# Side-chain recognition between a minibinder and a staphylococcal HIRAN domain-containing protein

Target, a HIRAN domain-containing protein from Staphylococcus: MNENRYFIYDGDIAGFHYRSKEIRRLAKSIYKEKVENDDPLVSETFKEEAEYGIYFKDIKVIHNPKNKYDANAIEIYSGDVFIGYVPKLLNKKVLKEMRENNDKVIHFEACYVKEDEDDEFFDDYNEPERVNLVVYYDY

Starting minibinder, 84 residues: MSIRRKIRKLRRLFSEIVRDLSPSPEEEGPPKFDEKKKKRYRELAEELLKEVTSEEERKEVEESPERLREFVEAYREEKEEEEQ

A model of the two together, with the target as the first chain:
Amino acid sequence: MNENRYFIYDGDIAGFHYRSKEIRRLAKSIYKEKVENDDPLVSETFKEEAEYGIYFKDIKVIHNPKNKYDANAIEIYSGDVFIGYVPKLLNKKVLKEMRENNDKVIHFEACYVKEDEDDEFFDDYNEPERVNLVVYYDY
Amino acid sequence: MSIRRKIRKLRRLFSEIVRDLSPSPEEEGPPKFDEKKKKRYRELAEELLKEVTSEEERKEVEESPERLREFVEAYREEKEEEEQ
Repeated sequence: MNENRYFIYDGDIAGFHYRSKEIRRLAKSIYKEKVENDDPLVSETFKEEAEYGIYFKDIKVIHNPKNKYDANAIEIYSGDVFIGYVPKLLNKKVLKEMRENNDKVIHFEACYVKEDEDDEFFDDYNEPERVNLVVYYDY
Repeated sequence: MSIRRKIRKLRRLFSEIVRDLSPSPEEEGPPKFDEKKKKRYRELAEELLKEVTSEEERKEVEESPERLREFVEAYREEKEEEEQ
């Protein structure tokens, strides 16, 4: 783990609900690939980790100035699958960091999460299915 | 409830507040400003600070309210600019 990591954002991806079926399908595909691994140490370890979330691969981040809703939109893909946006209020800060940090590498990670249905703490404020987005840079 | 579970709930509540204040581009309607969620978030953070025993957990819980304050400030500044 890098010791000089600065987090810009750690929270829900924006727009999950509009494409949740495709995201869930992708997450299930990743899960199946890992649990069907020939090495049982890999498959069993992954099953335990997946209870906390399933990390998407091949994250691509695209600033789309032609987005009809938001000229500052930052779109996030896993491979060819569109999984959501950076939250709108962070767009200007994230775009600035993407343009100006040639000496710093900005990272985007995304993780599909499904919480237990028995979690009564967040009745009206909690959605059990989501994508967690982490935006950070190493220093 | 365990400290680890409370920290996870703090993170989820933070994310819900951010989502309420920063809807996706496809969503129509005004952002929602839910003072109950903000109060709940602050109460949980204060409770956790009394309970955490590791420096890593303490740092995470101490920094979380500052991050939320910065995000709410960005929201208010953006609204003031739109009204001009």

The site combines exposed aromatic rings, a pair of leucines and an acidic stretch. The binder's first helix runs from target Asp119 and Phe121 toward Tyr9 and Asp12. The following loop lies among target Tyr18, Tyr69 and Tyr85, and the third helix meets target Leu89 and Leu90. All structures and outcomes here are computed predictions, not experimental measurements.

1. With K9F and E26T, the complex is predicted to form less readily. In the starting design, binder Lys9 rests against target Phe121 and Phe122, while binder Glu26 lies among the tyrosines and pairs with target Arg19. The candidate cannot be placed reliably, so loss of that charge pair is only a possible cause. The starting design remains the running best.

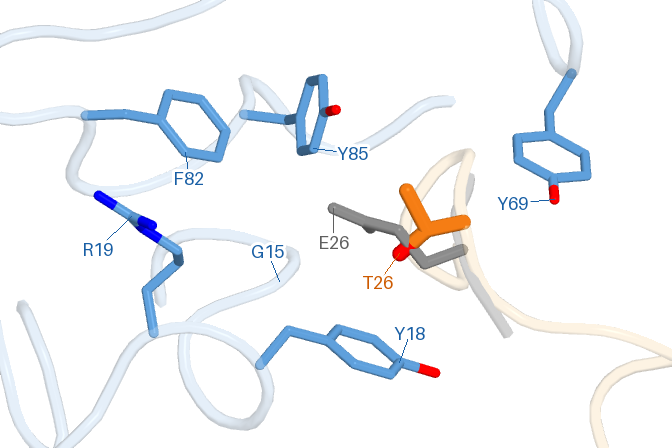
E26T beside target Tyr18, Arg19, Tyr69 and Tyr85, with the old side chain gray, the new one orange and target residues blue. Each close-up shows one of several predicted models, with close polar atoms joined by dashes; the discussion ignores those that don't recur across predictions.

2. What happens to predicted binding with L13V and Y75F is that it falls steeply. Binder Leu13 originally lies against target Tyr125, and binder Tyr75 grazes target Leu89. Valine is shorter and less suited to a helix, and phenylalanine lacks the hydroxyl, but no dependable pose shows which matters. Neither is kept.

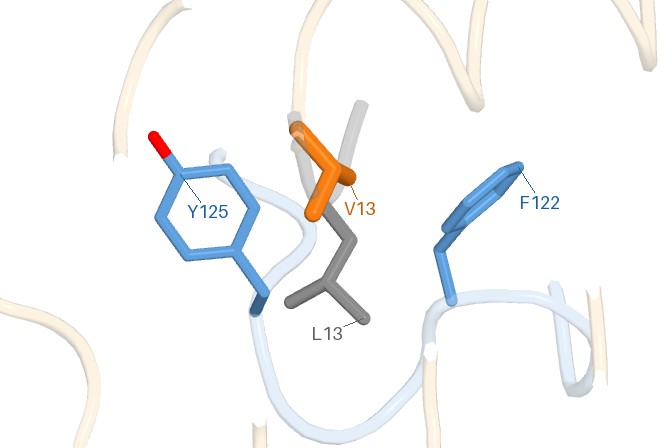
L13V beside target Phe122 and Tyr125.

3. The combination of R8K, R12K and L21A is likely a wash for modelled binding. Binder residue 8 gives up its salt bridge to target Glu115. Binder residue 12 loses its packing but also escapes the like charge of target Arg130, and binder Ala21 settles against target Leu89. Gains and losses may cancel, and the running best is unchanged.

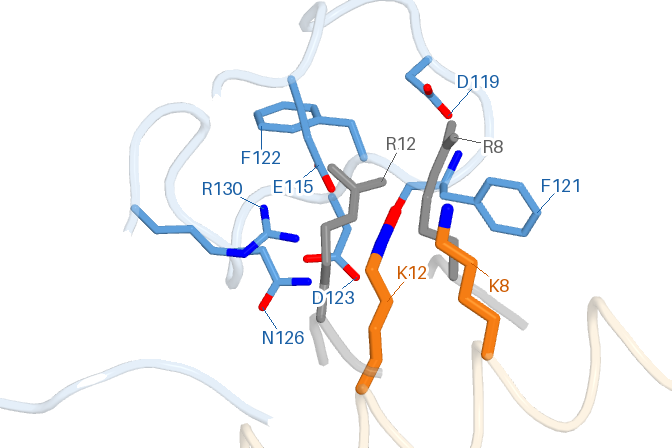
R12K and R8K near target Glu115, Phe121, Phe122 and Arg130.

4. The thing to know about R4K and R5Q is that they leave the predicted interaction about where it was. Binder residue 4 has no lasting target contact in either form. Binder Gln5 forfeits the arginine's salt bridge to target Asp119, which suggests that this pair contributes little. The mutations are not carried forward.

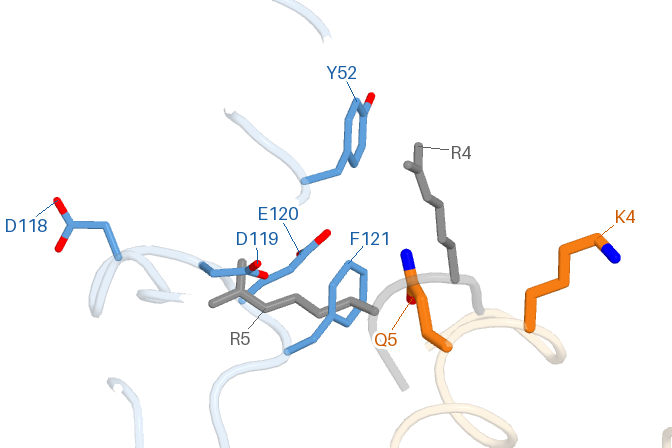
R5Q and R4K with target Asp118, Asp119 and Phe121.

5. Upon introducing S24P and E66R, the complex is predicted to form far more readily. Binder Pro24 extends the serine's contact with target Ala14 to Gly15 and Tyr18, and may stiffen the loop. Where glutamate makes no steady contact, binder Arg66 lies against target Tyr6 and hydrogen-bonds to it and to the backbone of target Phe7. Binder Phe14 and Phe71 also gain contact with target Tyr9 and Pro87, respectively. The credit cannot be divided, and both mutations enter the running best.

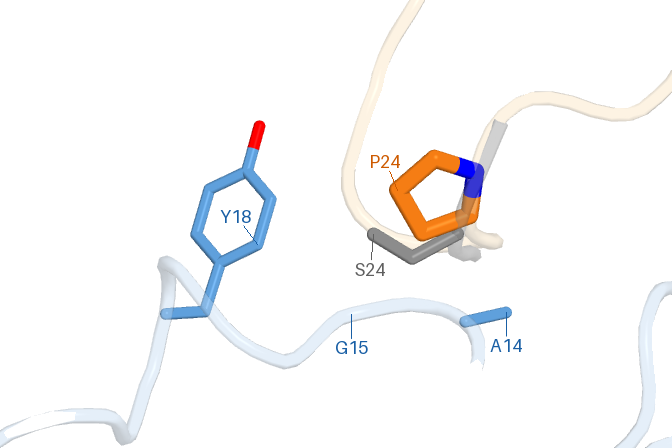
S24P beside target Ala14, Gly15 and Tyr18.

6. With R19E, predicted binding goes down sharply. Binder Arg19 forms a salt bridge with target Glu127, whereas the glutamate sits near the like charge of target Asp12. Repulsion plausibly unsettles the wider interface, since binder Arg66 also loses hold of target Tyr6. The arginine stays.

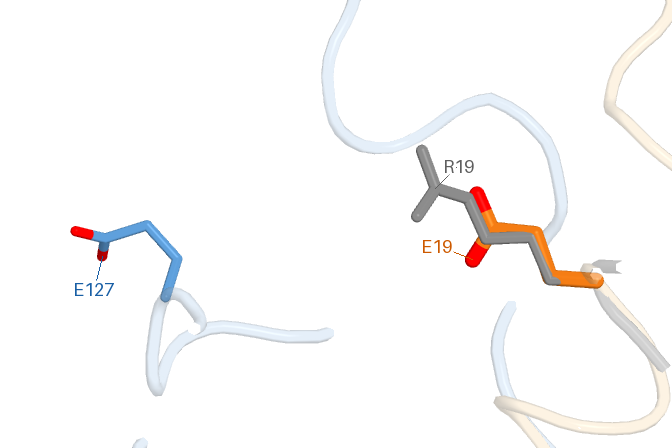
R19E with target Glu127.

7. S15N is likely an improvement in modelled binding. Binder Ser15 hydrogen-bonds to the backbone of target Asp12. Asparagine preserves that bond and adds one to the aspartate's side chain, as its longer amide can both donate and accept. This apparently outweighs a lost salt bridge between binder Arg8 and target Glu115, and the mutation joins the running best.

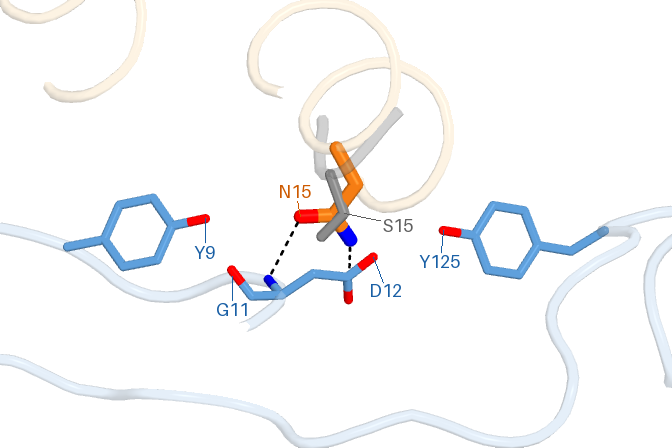
S15N among target Tyr9, Gly11, Asp12 and Tyr125.

8. The thing to know about V18A is that it greatly weakens the predicted interaction. Binder Val18 fits against target Tyr9 and Pro87, while alanine only brushes the tyrosine. The smaller side chain probably leaves a hydrophobic gap that new contacts elsewhere cannot offset. Valine is retained.

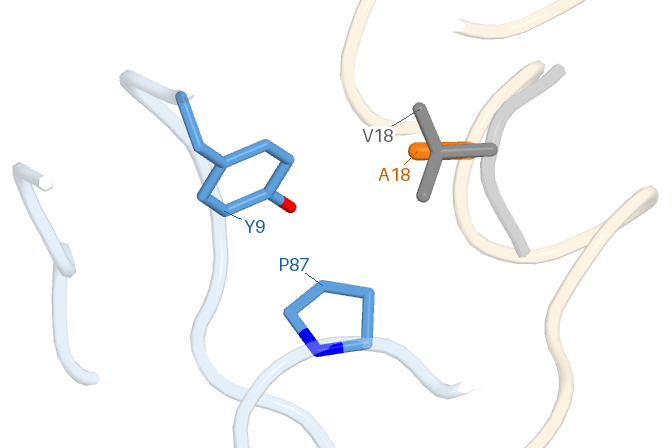
V18A beside target Tyr9 and Pro87.

9. Upon introducing R11S, F71V and A74M, the complex is expected to form far less readily. Binder Phe71 spans target Pro87, Leu89 and Leu90, but valine reaches only Leu89. Binder Met74 covers both leucines, and binder residue 11 has no steady contact before or after. The binder shifts, and its Asn15 loses the hydrogen bonds to target Asp12, a plausible cost that cannot be assigned to any one mutation. None is kept.

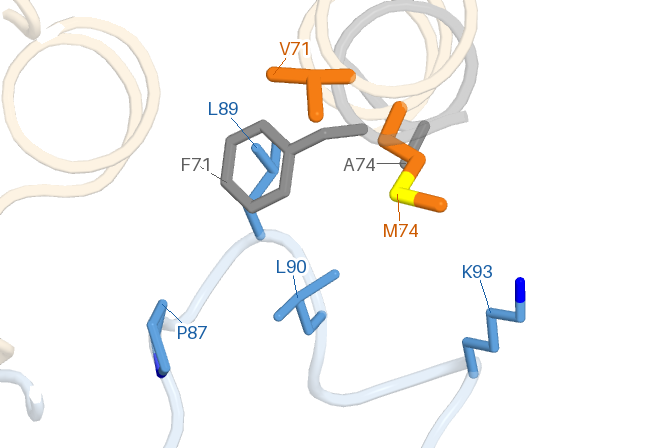
F71V and A74M near target Pro87, Leu89 and Leu90.

10. What happens to computed binding with E26D and E27R is that it goes down. The shorter binder Asp26 still pairs with target Arg19 but no longer reaches target Tyr69. Binder Arg27 stays against target Tyr18 without the glutamate's hydrogen bond. These losses seem to outweigh new polar contacts from binder Arg12, and both glutamates remain.

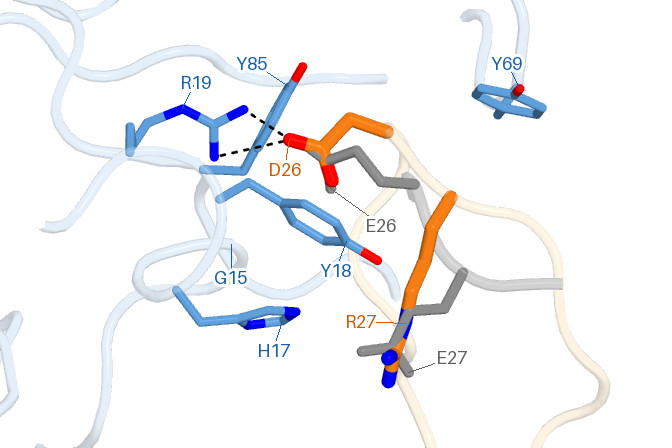
E26D and E27R among target Tyr18, Arg19, Tyr69 and Tyr85.

11. R66E with F71M is likely a large setback for predicted binding. Binder Glu66 loses the arginine's grip on target Tyr6 and Phe7, and the adjacent binder Arg67 leaves target Phe7 and Tyr9. Of the phenylalanine's partners, binder Met71 retains only target Leu90. The third helix appears to loosen through either or both mutations, and the running best stands.

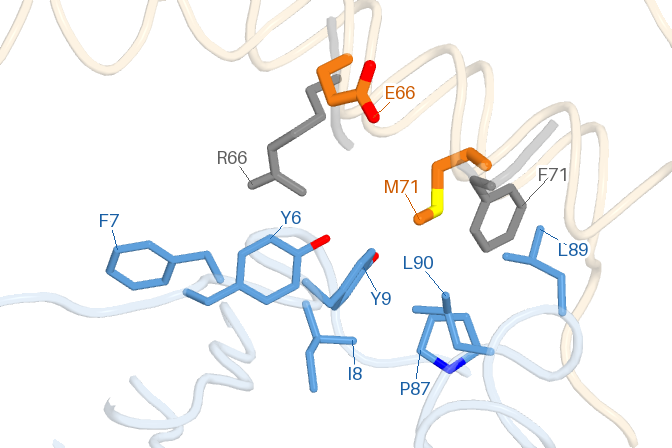
F71M and R66E with target Tyr6, Phe7, Pro87, Leu89 and Leu90.

12. The main point about R11E, R67I and E70D is that together they severely weaken the modelled interaction. In the running best, binder Arg11 has no steady partner, binder Arg67 lies on target Phe7 and Tyr9, and binder Glu70 links target Tyr6 and Lys93. Aspartate might be too short for that link, but without a reliable pose the cause is unresolved. The candidate is set aside.

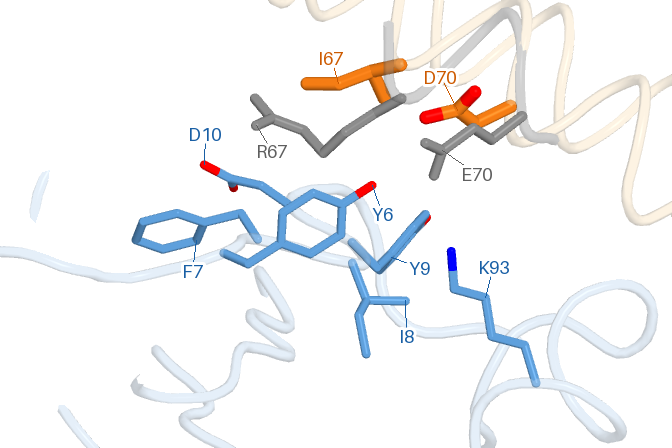
R67I and E70D, laid onto the earlier design's pose, near target Tyr6, Phe7, Tyr9 and Lys93.

13. With R12H, E26W and R66F, the complex is predicted to form much less readily. Binder Trp26 keeps the tyrosine contacts but cannot form a salt bridge with target Arg19. Binder Phe66 likewise touches target Tyr6 without the arginine's hydrogen bonds. Binder His12 gains closer contact with target Asp123, while binder Glu27 leaves target Tyr18. Packing seems a poor substitute for the lost polar bonds, and no mutation is retained.

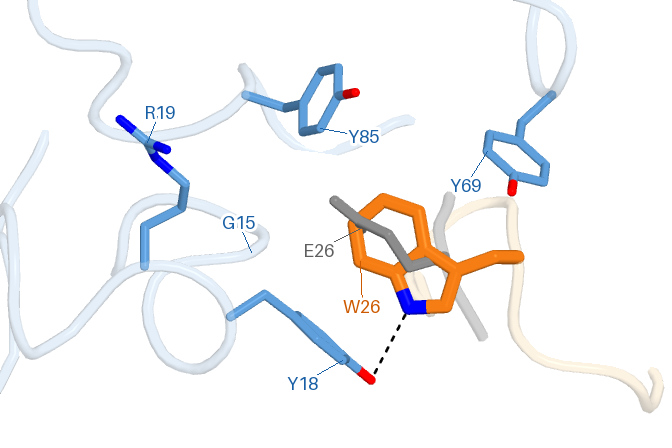
E26W among target Tyr18, Arg19, Tyr69 and Tyr85.

14. With R8A and R66L, expected binding drops a long way. In the running best, binder Arg8 pairs with target Asp119 and leans on target Phe121, while binder Arg66 bonds to target Tyr6 and Phe7. Neither new side chain can make such polar bonds, though no trustworthy pose confirms this explanation. Both arginines stay.

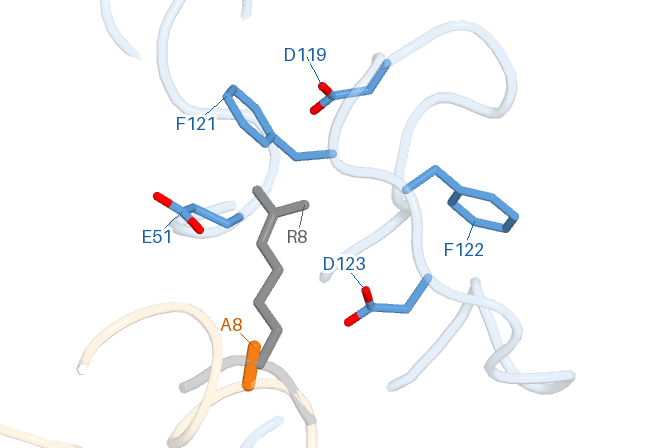
R8A, laid onto the earlier design's pose, near target Asp119 and Phe121.

15. R67K is likely a setback for computed binding. Binder Lys67 hydrogen-bonds to the backbone of target Phe7 but gives up the arginine's packing against target Phe7 and Tyr9. Binder Phe14 and Arg66 also lose contact with target Tyr9 and Tyr6, respectively. Since the charge is unchanged, covering these rings appears to be what matters. The mutation is dropped.

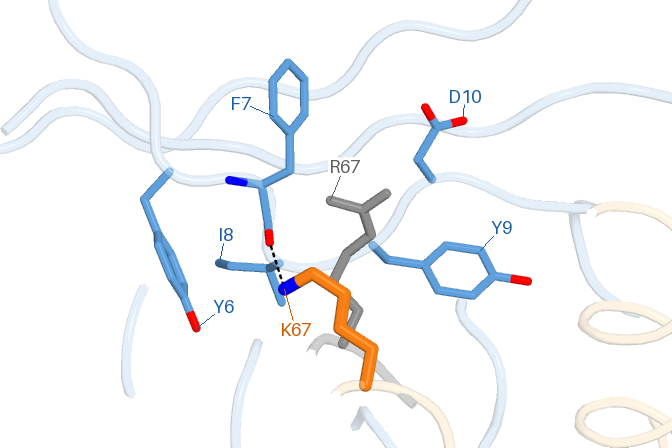
R67K beside target Tyr6, Phe7 and Tyr9.

16. The thing to know about R67I, F71I and A74L is that together they strengthen the predicted interaction. Binder Ile67 covers target Phe7 and Tyr9 without a charge. Binder Ile71 keeps target Leu90 and trades Pro87 and Leu89 for Tyr9, while binder Leu74 only skims the leucines. Binder Val18 leaves target Tyr9, but binder Arg11 gains a hydrogen bond to target Asn132 and binder Glu63 meets target Phe7. A better hydrophobic fit is plausible, and all three mutations are kept. Because candidate 12 also carries R67I, its decline probably reflects the accompanying residues.

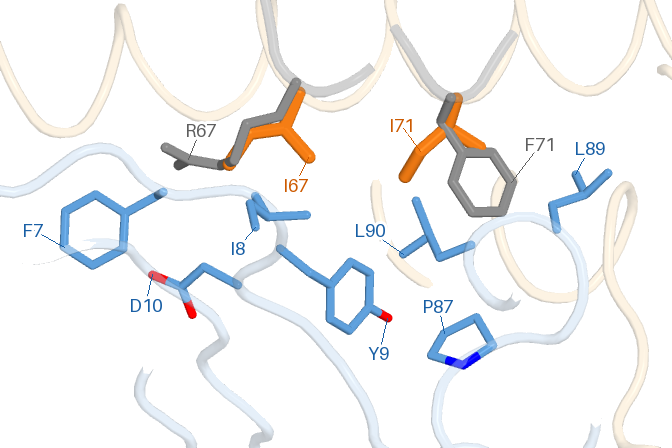
R67I and F71I among target Phe7, Tyr9, Pro87, Leu89 and Leu90.

Candidate 16 is the best overall. It carries S15N, S24P, E66R, R67I, F71I and A74L, and is predicted to bind far better than the starting design.

Final sequence: MSIRRKIRKLRRLFNEIVRDLSPPPEEEGPPKFDEKKKKRYRELAEELLKEVTSEEERKEVEESPRILREIVELYREEKEEEEQ

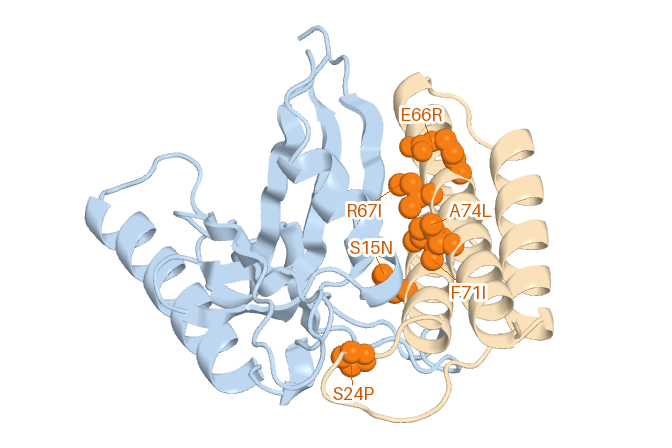
The whole final complex, with the target pale blue, the binder pale orange and side chains that differ from the start as orange spheres.

The predictions favor a binder that covers the target's rings and leucines, with well-placed polar bonds alongside. In the first helix, they favor Asn15 for bonding to target Asp12, valine's bulk at position 18 against target Pro87, and arginine over glutamate at 19. Each of these preferences rests on a single mutation.

Mostly from combined mutations, they favor a loop with Pro24 against target Ala14 and Gly15, and glutamates at 26 and 27 for target Arg19 and Tyr18. In the third helix, they favor Arg66 and Glu70 bonding to target Tyr6, with side chains at 67 and 71, such as isoleucine, that cover target Phe7, Tyr9 and Leu90.

The changes they disfavor in the binder are an acid at 19, alanine at 18, lysine at 67, and combinations that replace Glu26 or Arg66.